# Designing a minibinder for a DjlA N-terminal domain protein

The target is a co-chaperone DjlA N-terminal domain-containing protein from Gammaproteobacteria: MLASLKQFFSNSKSEQTSISEEHALKLAAATLMFEVSRSDGEIAADELKVMGQVLKRDFELSDEEVEELTSDAKQASEDAISLQGFTRQICDRWGNQERRSLVEACWMIALVDSNLDAHERHTVRKIAGLLYLTDHEIIVAKEAAAKRLK

The starting binder has 91 residues: SLFKYYVFAFLLMLIYQKQQRRLREAGIPDPGARENRRAFLLGAARVMRGEPSPEVVEEIFNAIFGDHAGDDPEYAARTRRLMFELYEATQ

Here is the predicted structure of the unmutated complex.
């Protein structure tokens, strides 16, 4: 579990300065990049070093932030904390129309190979729920995505 | 603001994970997986810094598919088209 990032995204005080909000977004993005690097279930030491260098250089994270991200991620179990933090950032910045468009894009990704399995359906519905879409809005977004893929 | 580029990078990560899951479930060997993951992460970082371009999007597509684009060419082509449509939406 990413305790420092979790604590930051659990803070509902979003009236911080634009600098603080931008740093929160950098942390959320770094967390998502880390989840991609774990796609094979284990992170090699050389990959972890490269990621640490990217996080410090390109996202301007401190040594302490990088250490916490990499340490917590080694113990990570599957959970929705990084999704919850990222979707909260979306809800703070986007209205319902933009969030529906995002879920439409998620559906397009799930449907791109013309094969919608249960895992992909569950993932899109989970994202949509975290974005506070109704069941009707989720279905409409799916139909719009299917139409655009033709 | 860089926010929409972070959302774009998030969608690219979903595309990457879909392709990785497809290879794993099909039992297809992927000996270049680590090198391609590194290329993907570097490309995604460029997107999140506000530096997307058609070249970066193409590099990310090549990182996602590698030598496997020919396995299901219609799926690869539709994925590439989708990635460029998402890129255009950020412009």

The site is mostly helical. It combines nonpolar target residues, including L32, V36, F86, W94 and I109, with acidic ones such as D40, E47, D113 and E120. The binder meets it with helices 1, 2 and 4.

Every structure and binding outcome here is computed, not measured. Each variant is built on and compared with the baseline, the best design so far.

## F3->L and A33->L

True or false: F3->L with A33->L strengthens predicted binding.

Prediction: False; binding is essentially unchanged, and the baseline stays. In helix 1, binder F3 lies against target L25, Q89, I90, R93 and W94. Leucine keeps only R93 and W94, but binder V7 picks up I90, which may compensate. Position 33, in helix 2, has no lasting contact either way.

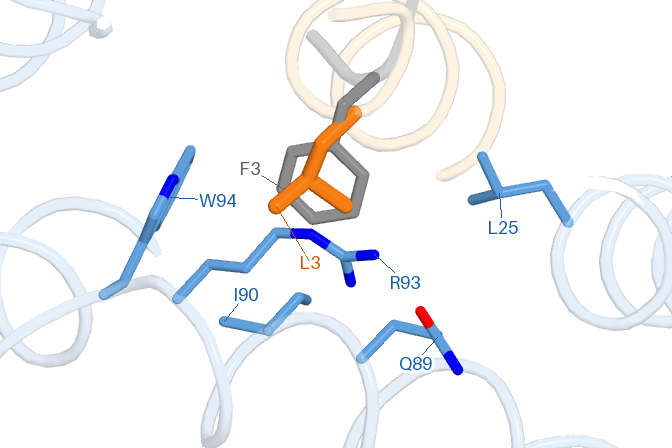
F3->L, with the old side chain gray, the new one orange, and target L25, Q89, I90, R93 and W94 blue. These views use one predicted model apiece and draw its polar contacts as dashes; only those that persist from model to model count as bonds in the text.

## F10->W and M13->I

True or false: the variant with F10->W and M13->I is expected to outperform the baseline.

Prediction: False, the two would roughly tie, so neither change is kept. Tryptophan retains the contacts of binder F10 with target L32, L83, F86 and I127, and adds I90 and L102. A turn along helix 1, isoleucine meets target L32 and V36 as methionine does. This nonpolar patch seems to accept a larger ring without clear benefit.

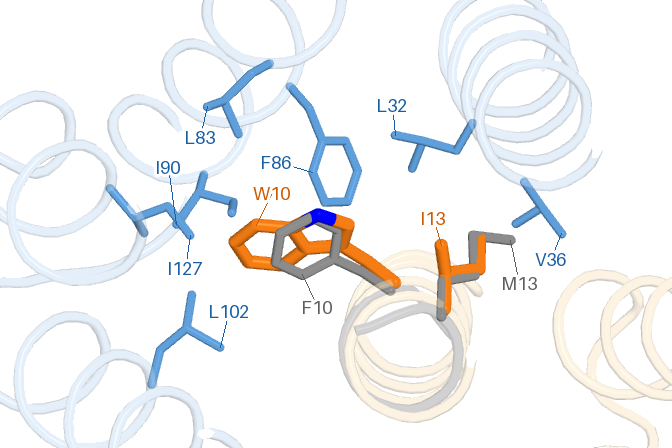
F10->W and M13->I beside target L32, V36, L83, F86, I90, L102 and I127.

## Y16->L and Y75->L

Do Y16->L and Y75->L bring a gain in predicted affinity?

Prediction: No, affinity is about the same, and the baseline stands. Leucine 16 in helix 1 still touches target V36, and leucine 75 in helix 4 still covers target V112 and D113. Neither contact appears to require tyrosine.

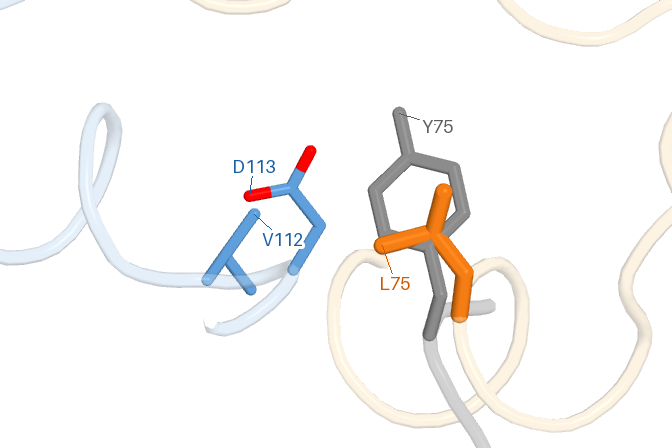
Y75->L beside target V112 and D113.

## L11->R, R24->M and F40->M

Does combining L11->R, R24->M and F40->M raise, lower or preserve modelled binding?

Prediction: It lowers it sharply, and the variant is dropped. Binder L11, in helix 1, nestles among target L102, A105 and I109. Arginine loses L102 and brings a charge into nonpolar surroundings, a likely cost. The methionines also give up the faint touch of binder R24 on target S39 and the contact of binder F40 with target V36, so the blame may be shared.

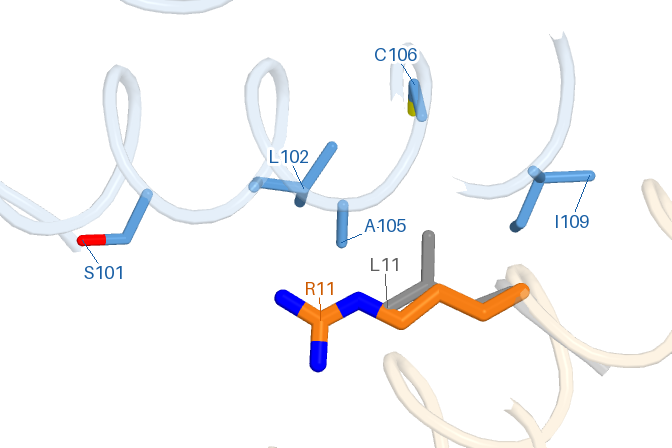
L11->R beside target L102, A105, C106 and I109.

## Y6->F and M13->F

Before I order the variant with Y6->F and M13->F, is it expected to bind better or worse than the baseline?

Prediction: Neither, it is about the same and is not kept. Without its hydroxyl, the ring at binder position 6 still rests on target L25, K26 and A29. Position 13 keeps target L32 and V36, suggesting that several nonpolar shapes suit this part of helix 1.

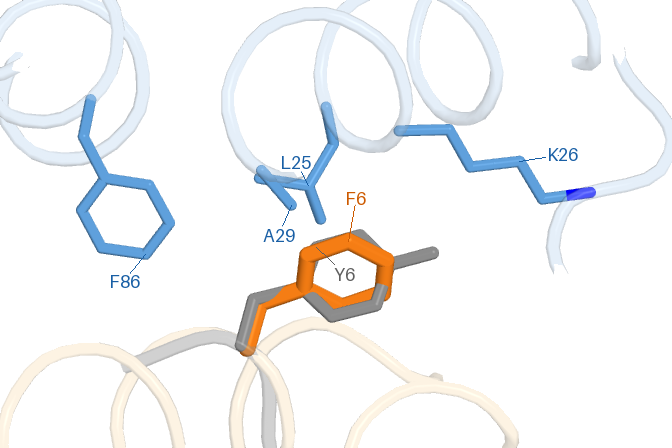
Y6->F beside target L25, K26, A29 and F86.

## Y16->K and E85->M

Is the variant with Y16->K and E85->M predicted to bind less well than the baseline?

Prediction: No, it would bind better, and it becomes the baseline. Lysine 16 keeps tyrosine's contact with target V36 and adds positive charge near an acidic region. In helix 4, position 85 trades a salt bridge with target R148 for nonpolar contact with target L2. Either change, or both, could account for the gain.

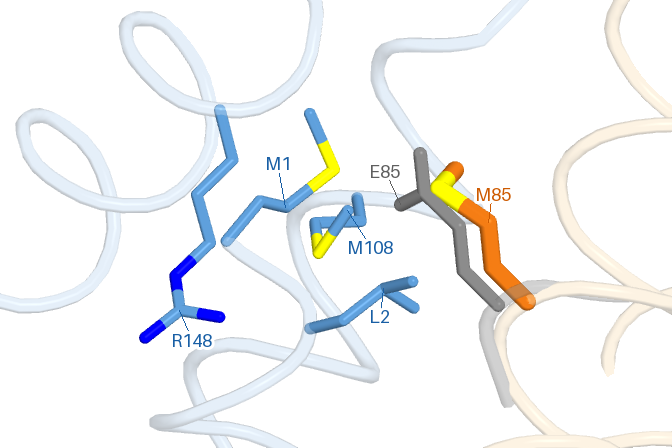
E85->M beside target M1, L2, M108 and R148.

## L41->N and L86->F

True or false: L41->N with L86->F strengthens predicted binding.

Prediction: False; binding gets weaker, and the baseline holds. Binder L41, in helix 2, sits against target M33, M51, V54 and F59. Asparagine keeps only M33 and adds a hydrogen bond to target S37. In helix 4, binder L86 just grazes target F9 and A105, whereas phenylalanine settles onto A105 and I109. The lost nonpolar contact at 41 may outweigh these additions, though neither change is tested alone.

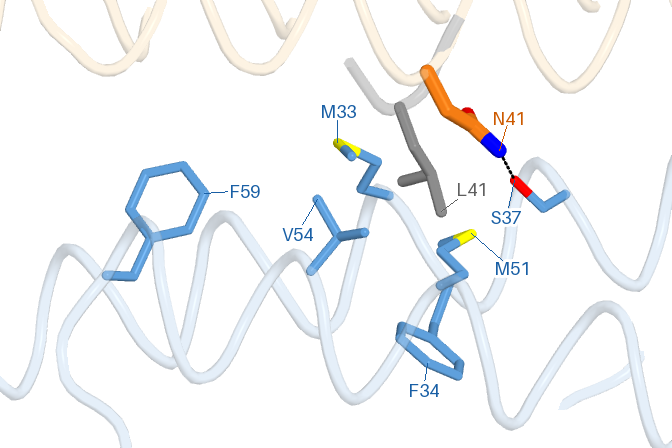
L41->N beside target M33, S37, M51, V54 and F59.

## Q20->R, L41->N and L86->F

True or false: the variant with Q20->R, L41->N and L86->F is expected to outperform the baseline.

Prediction: True, it would, and all three changes carry forward. Binder Q20, in helix 1, hydrogen-bonds to target S39 and touches D40, while arginine forms a salt bridge with D40. Binder Q17 now bonds to S39 instead. Binder N41 and F86 behave much as in the previous variant, although N41 also reaches target M51.

Only Q20->R separates the two variants, so it earns the credit in this setting, probably by pairing with the acidic side chain. The other two changes are not shown to help.

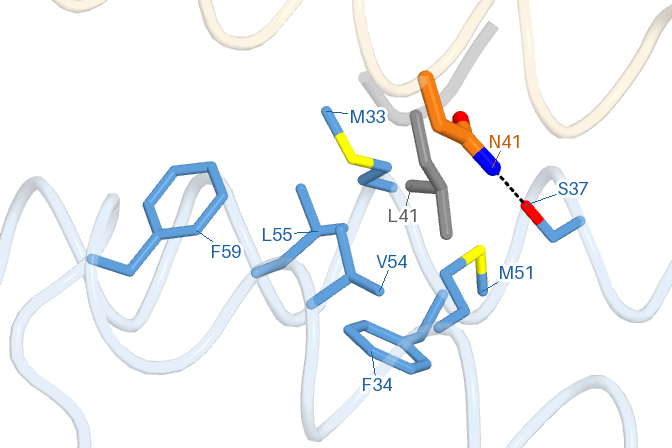
L41->N beside target M33, S37, M51, V54, L55 and F59.

## Q17->T, A45->H and F86->M

Do Q17->T, A45->H and F86->M bring a gain in computed affinity?

Prediction: No, they reduce it greatly and are discarded. The shorter threonine at 17 loses target V36 and the hydrogen bond to S39, while methionine at 86 lets go of target A105 and I109. In helix 2, histidine replaces a scarcely engaged alanine, bonding to target D58 and touching F59. The losses may dominate, or the histidine may carry a cost of its own.

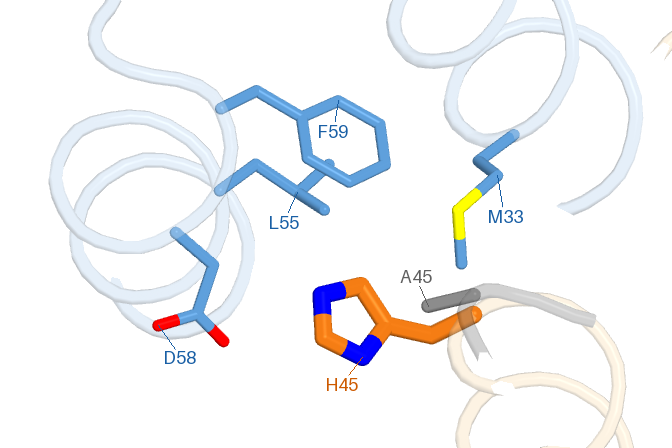
A45->H beside target M33, L55, D58 and F59.

## F10->I and R34->M

Does pairing F10->I with R34->M raise, lower or preserve predicted binding?

Prediction: It lowers it substantially, so the baseline remains. Binder R34, in helix 2, forms a salt bridge with target E47 that neutral methionine cannot make. Isoleucine 10 still meets target L32 and F86, but may fill the space less well than a ring, and nearby binder L14 loses target I127. Either change could be responsible.

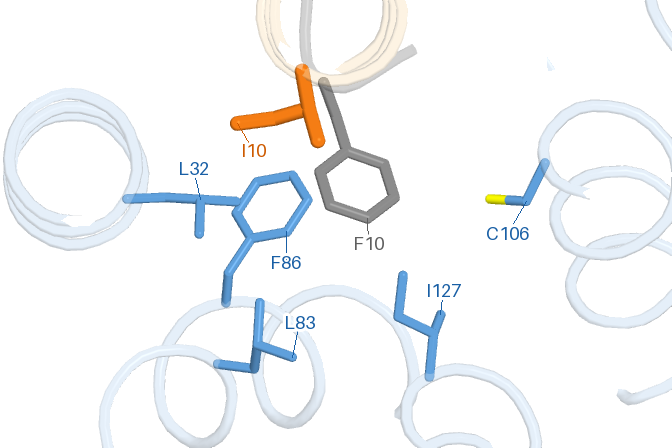
F10->I beside target L32, L83, F86, C106 and I127.

## R20->K, R21->L and A89->F

If I order the variant with R20->K, R21->L and A89->F, should I expect better or worse binding than the baseline's?

Prediction: Worse; binding drops, and nothing is kept. Lysine 20 preserves the salt bridge with target D40. Next to it, binder R21 pairs with target D117 and hydrogen-bonds to H119, and leucine can do neither, making this the likeliest cause. Binder A89 brushes target L2, while phenylalanine there finds no stable partner.

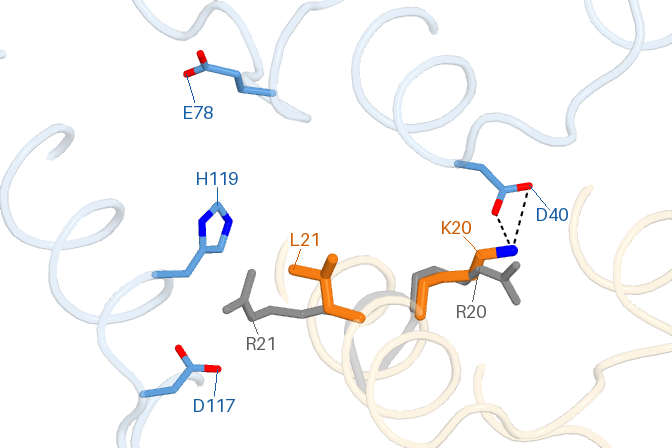
R20->K and R21->L beside target D40, E78, D117 and H119.

## S1->A, K16->V and Q17->L

Is the variant with S1->A, K16->V and Q17->L predicted to bind less well than the baseline?

Prediction: Yes, less well, so it is set aside. In the current baseline, binder K16 forms a salt bridge with target D40, which valine removes. Leucine 17 keeps target V36 and adds I81, but cannot hydrogen-bond to S39. Position 1 has no persistent contact either way, so the lost polar pairings on helix 1 seem the likelier explanation.

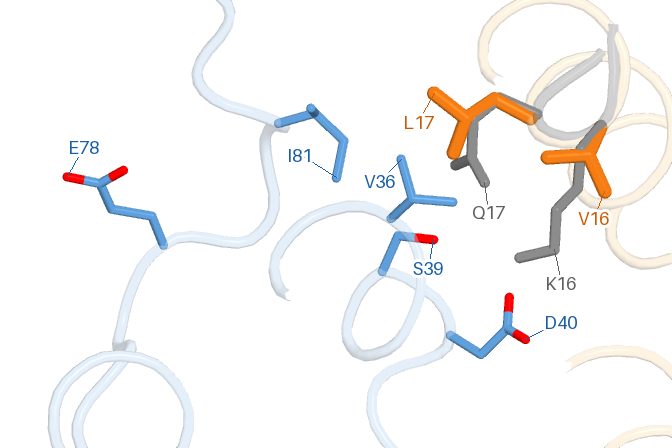
K16->V and Q17->L beside target V36, S39, D40 and I81.

## N41->Y and M85->Y

True or false: N41->Y with M85->Y strengthens modelled binding.

Prediction: False; binding gets weaker, and the baseline stays. Tyrosine 41 adds target F34, V54 and L55, and swaps the hydrogen bond to S37 for one to the M51 backbone. Tyrosine 85 keeps target M108, reaches L5 and bonds to R148. These richer contacts do not explain the drop, although binder R37 losing its salt bridge with target D40 may contribute.

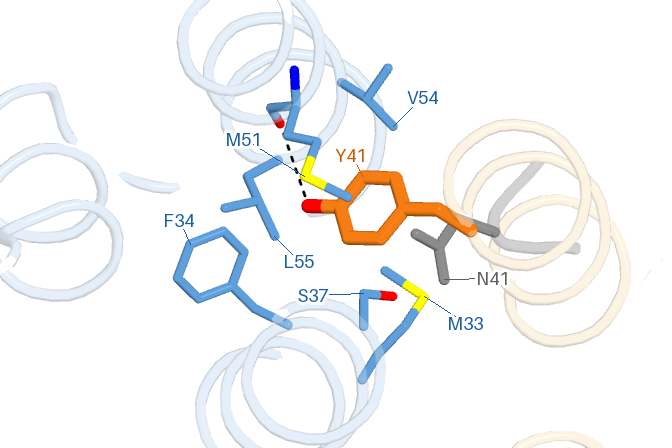
N41->Y beside target M33, F34, S37, M51, V54 and L55.

## L2->R, K16->Y and R20->Q

True or false: the variant with L2->R, K16->Y and R20->Q is expected to outperform the baseline.

Prediction: False, it would underperform and is not adopted. Binder positions 16 and 20 lose their salt bridges with target D40, leaving a hydrogen bond from tyrosine and a glancing touch from glutamine. Binder position 2, previously clear of the target, now puts a positive charge near target K26. All three changes plausibly worsen the match of charges.

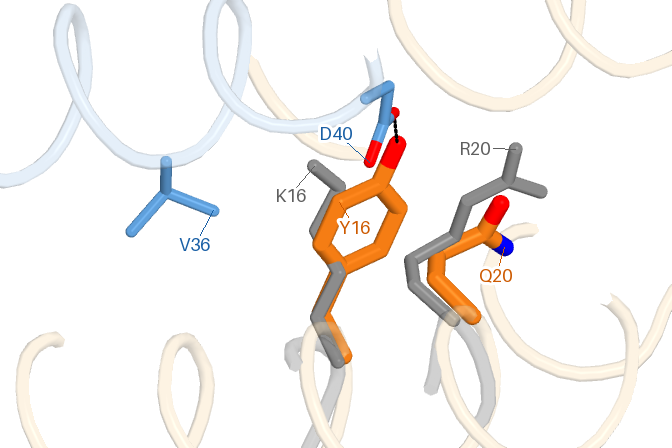
K16->Y and R20->Q beside target V36 and D40.

## F10->N, K18->R and N41->I

Do F10->N, K18->R and N41->I bring a gain in predicted affinity?

Prediction: No, affinity falls steeply, and the baseline stands. Asparagine 10 stays against target L32 and F86, where burying a polar amide is probably costly. Arginine 18 keeps lysine's salt bridges with target D113 and E120, but loses I109, V112 and the hydrogen bond to the A110 backbone. Isoleucine 41 retains target M51 while losing M33 and S37. Their effects cannot be separated.

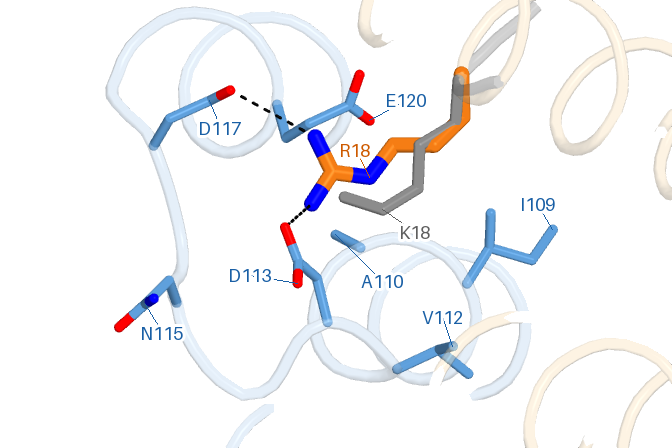
K18->R beside target I109, A110, V112, D113 and E120.

## What does this target want from a binder?

The best design carries Y16->K, Q20->R, L41->N, E85->M and L86->F, and is predicted to bind far better than the start, with a confidently modelled interface: SLFKYYVFAFLLMLIKQKQRRRLREAGIPDPGARENRRAFNLGAARVMRGEPSPEVVEEIFNAIFGDHAGDDPEYAARTRRLMFMFYEATQ

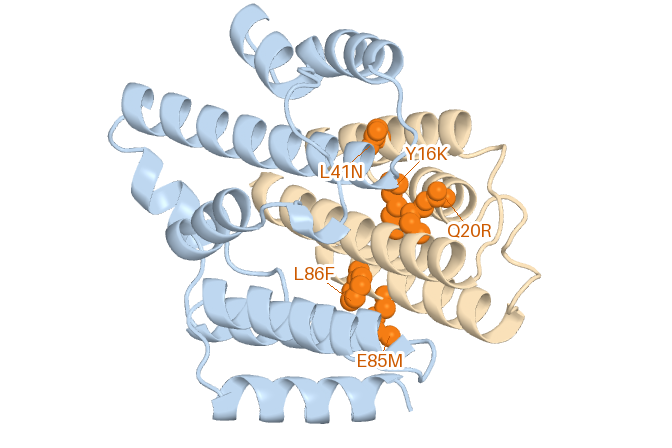
The final complex, with the target pale blue, the binder pale orange and the side chains that differ from the start as orange spheres.

The predictions favor a nonpolar face on helix 1, where binder F3, Y6, V7, F10, L11, M13, L14 and I15 cover the target around L32, F86, W94 and I109. Positions 3, 6 and 13 tolerate the nonpolar alternatives tried, while position 10 appears to prefer an aromatic ring. On helix 4, binder L82, M85 and F86 extend this cover over target A105, M108 and I109.

Around that core, they favor positive side chains facing target acids: binder K16 and R20 at D40, K18 at D113 and E120, R21 at D117, and R34 and R37 at E47. Arginine 20 has the most direct support. Binder Q17 adds a hydrogen bond to target S39.

They argue against polar or charged residues at binder positions 10 and 11, removing the salt bridges to target acids, and placing positive charge near target K26, though these lessons come from combined changes. Bulk alone is not favored either: tyrosines at 41 and 85 together touch more of the target, yet lower predicted binding.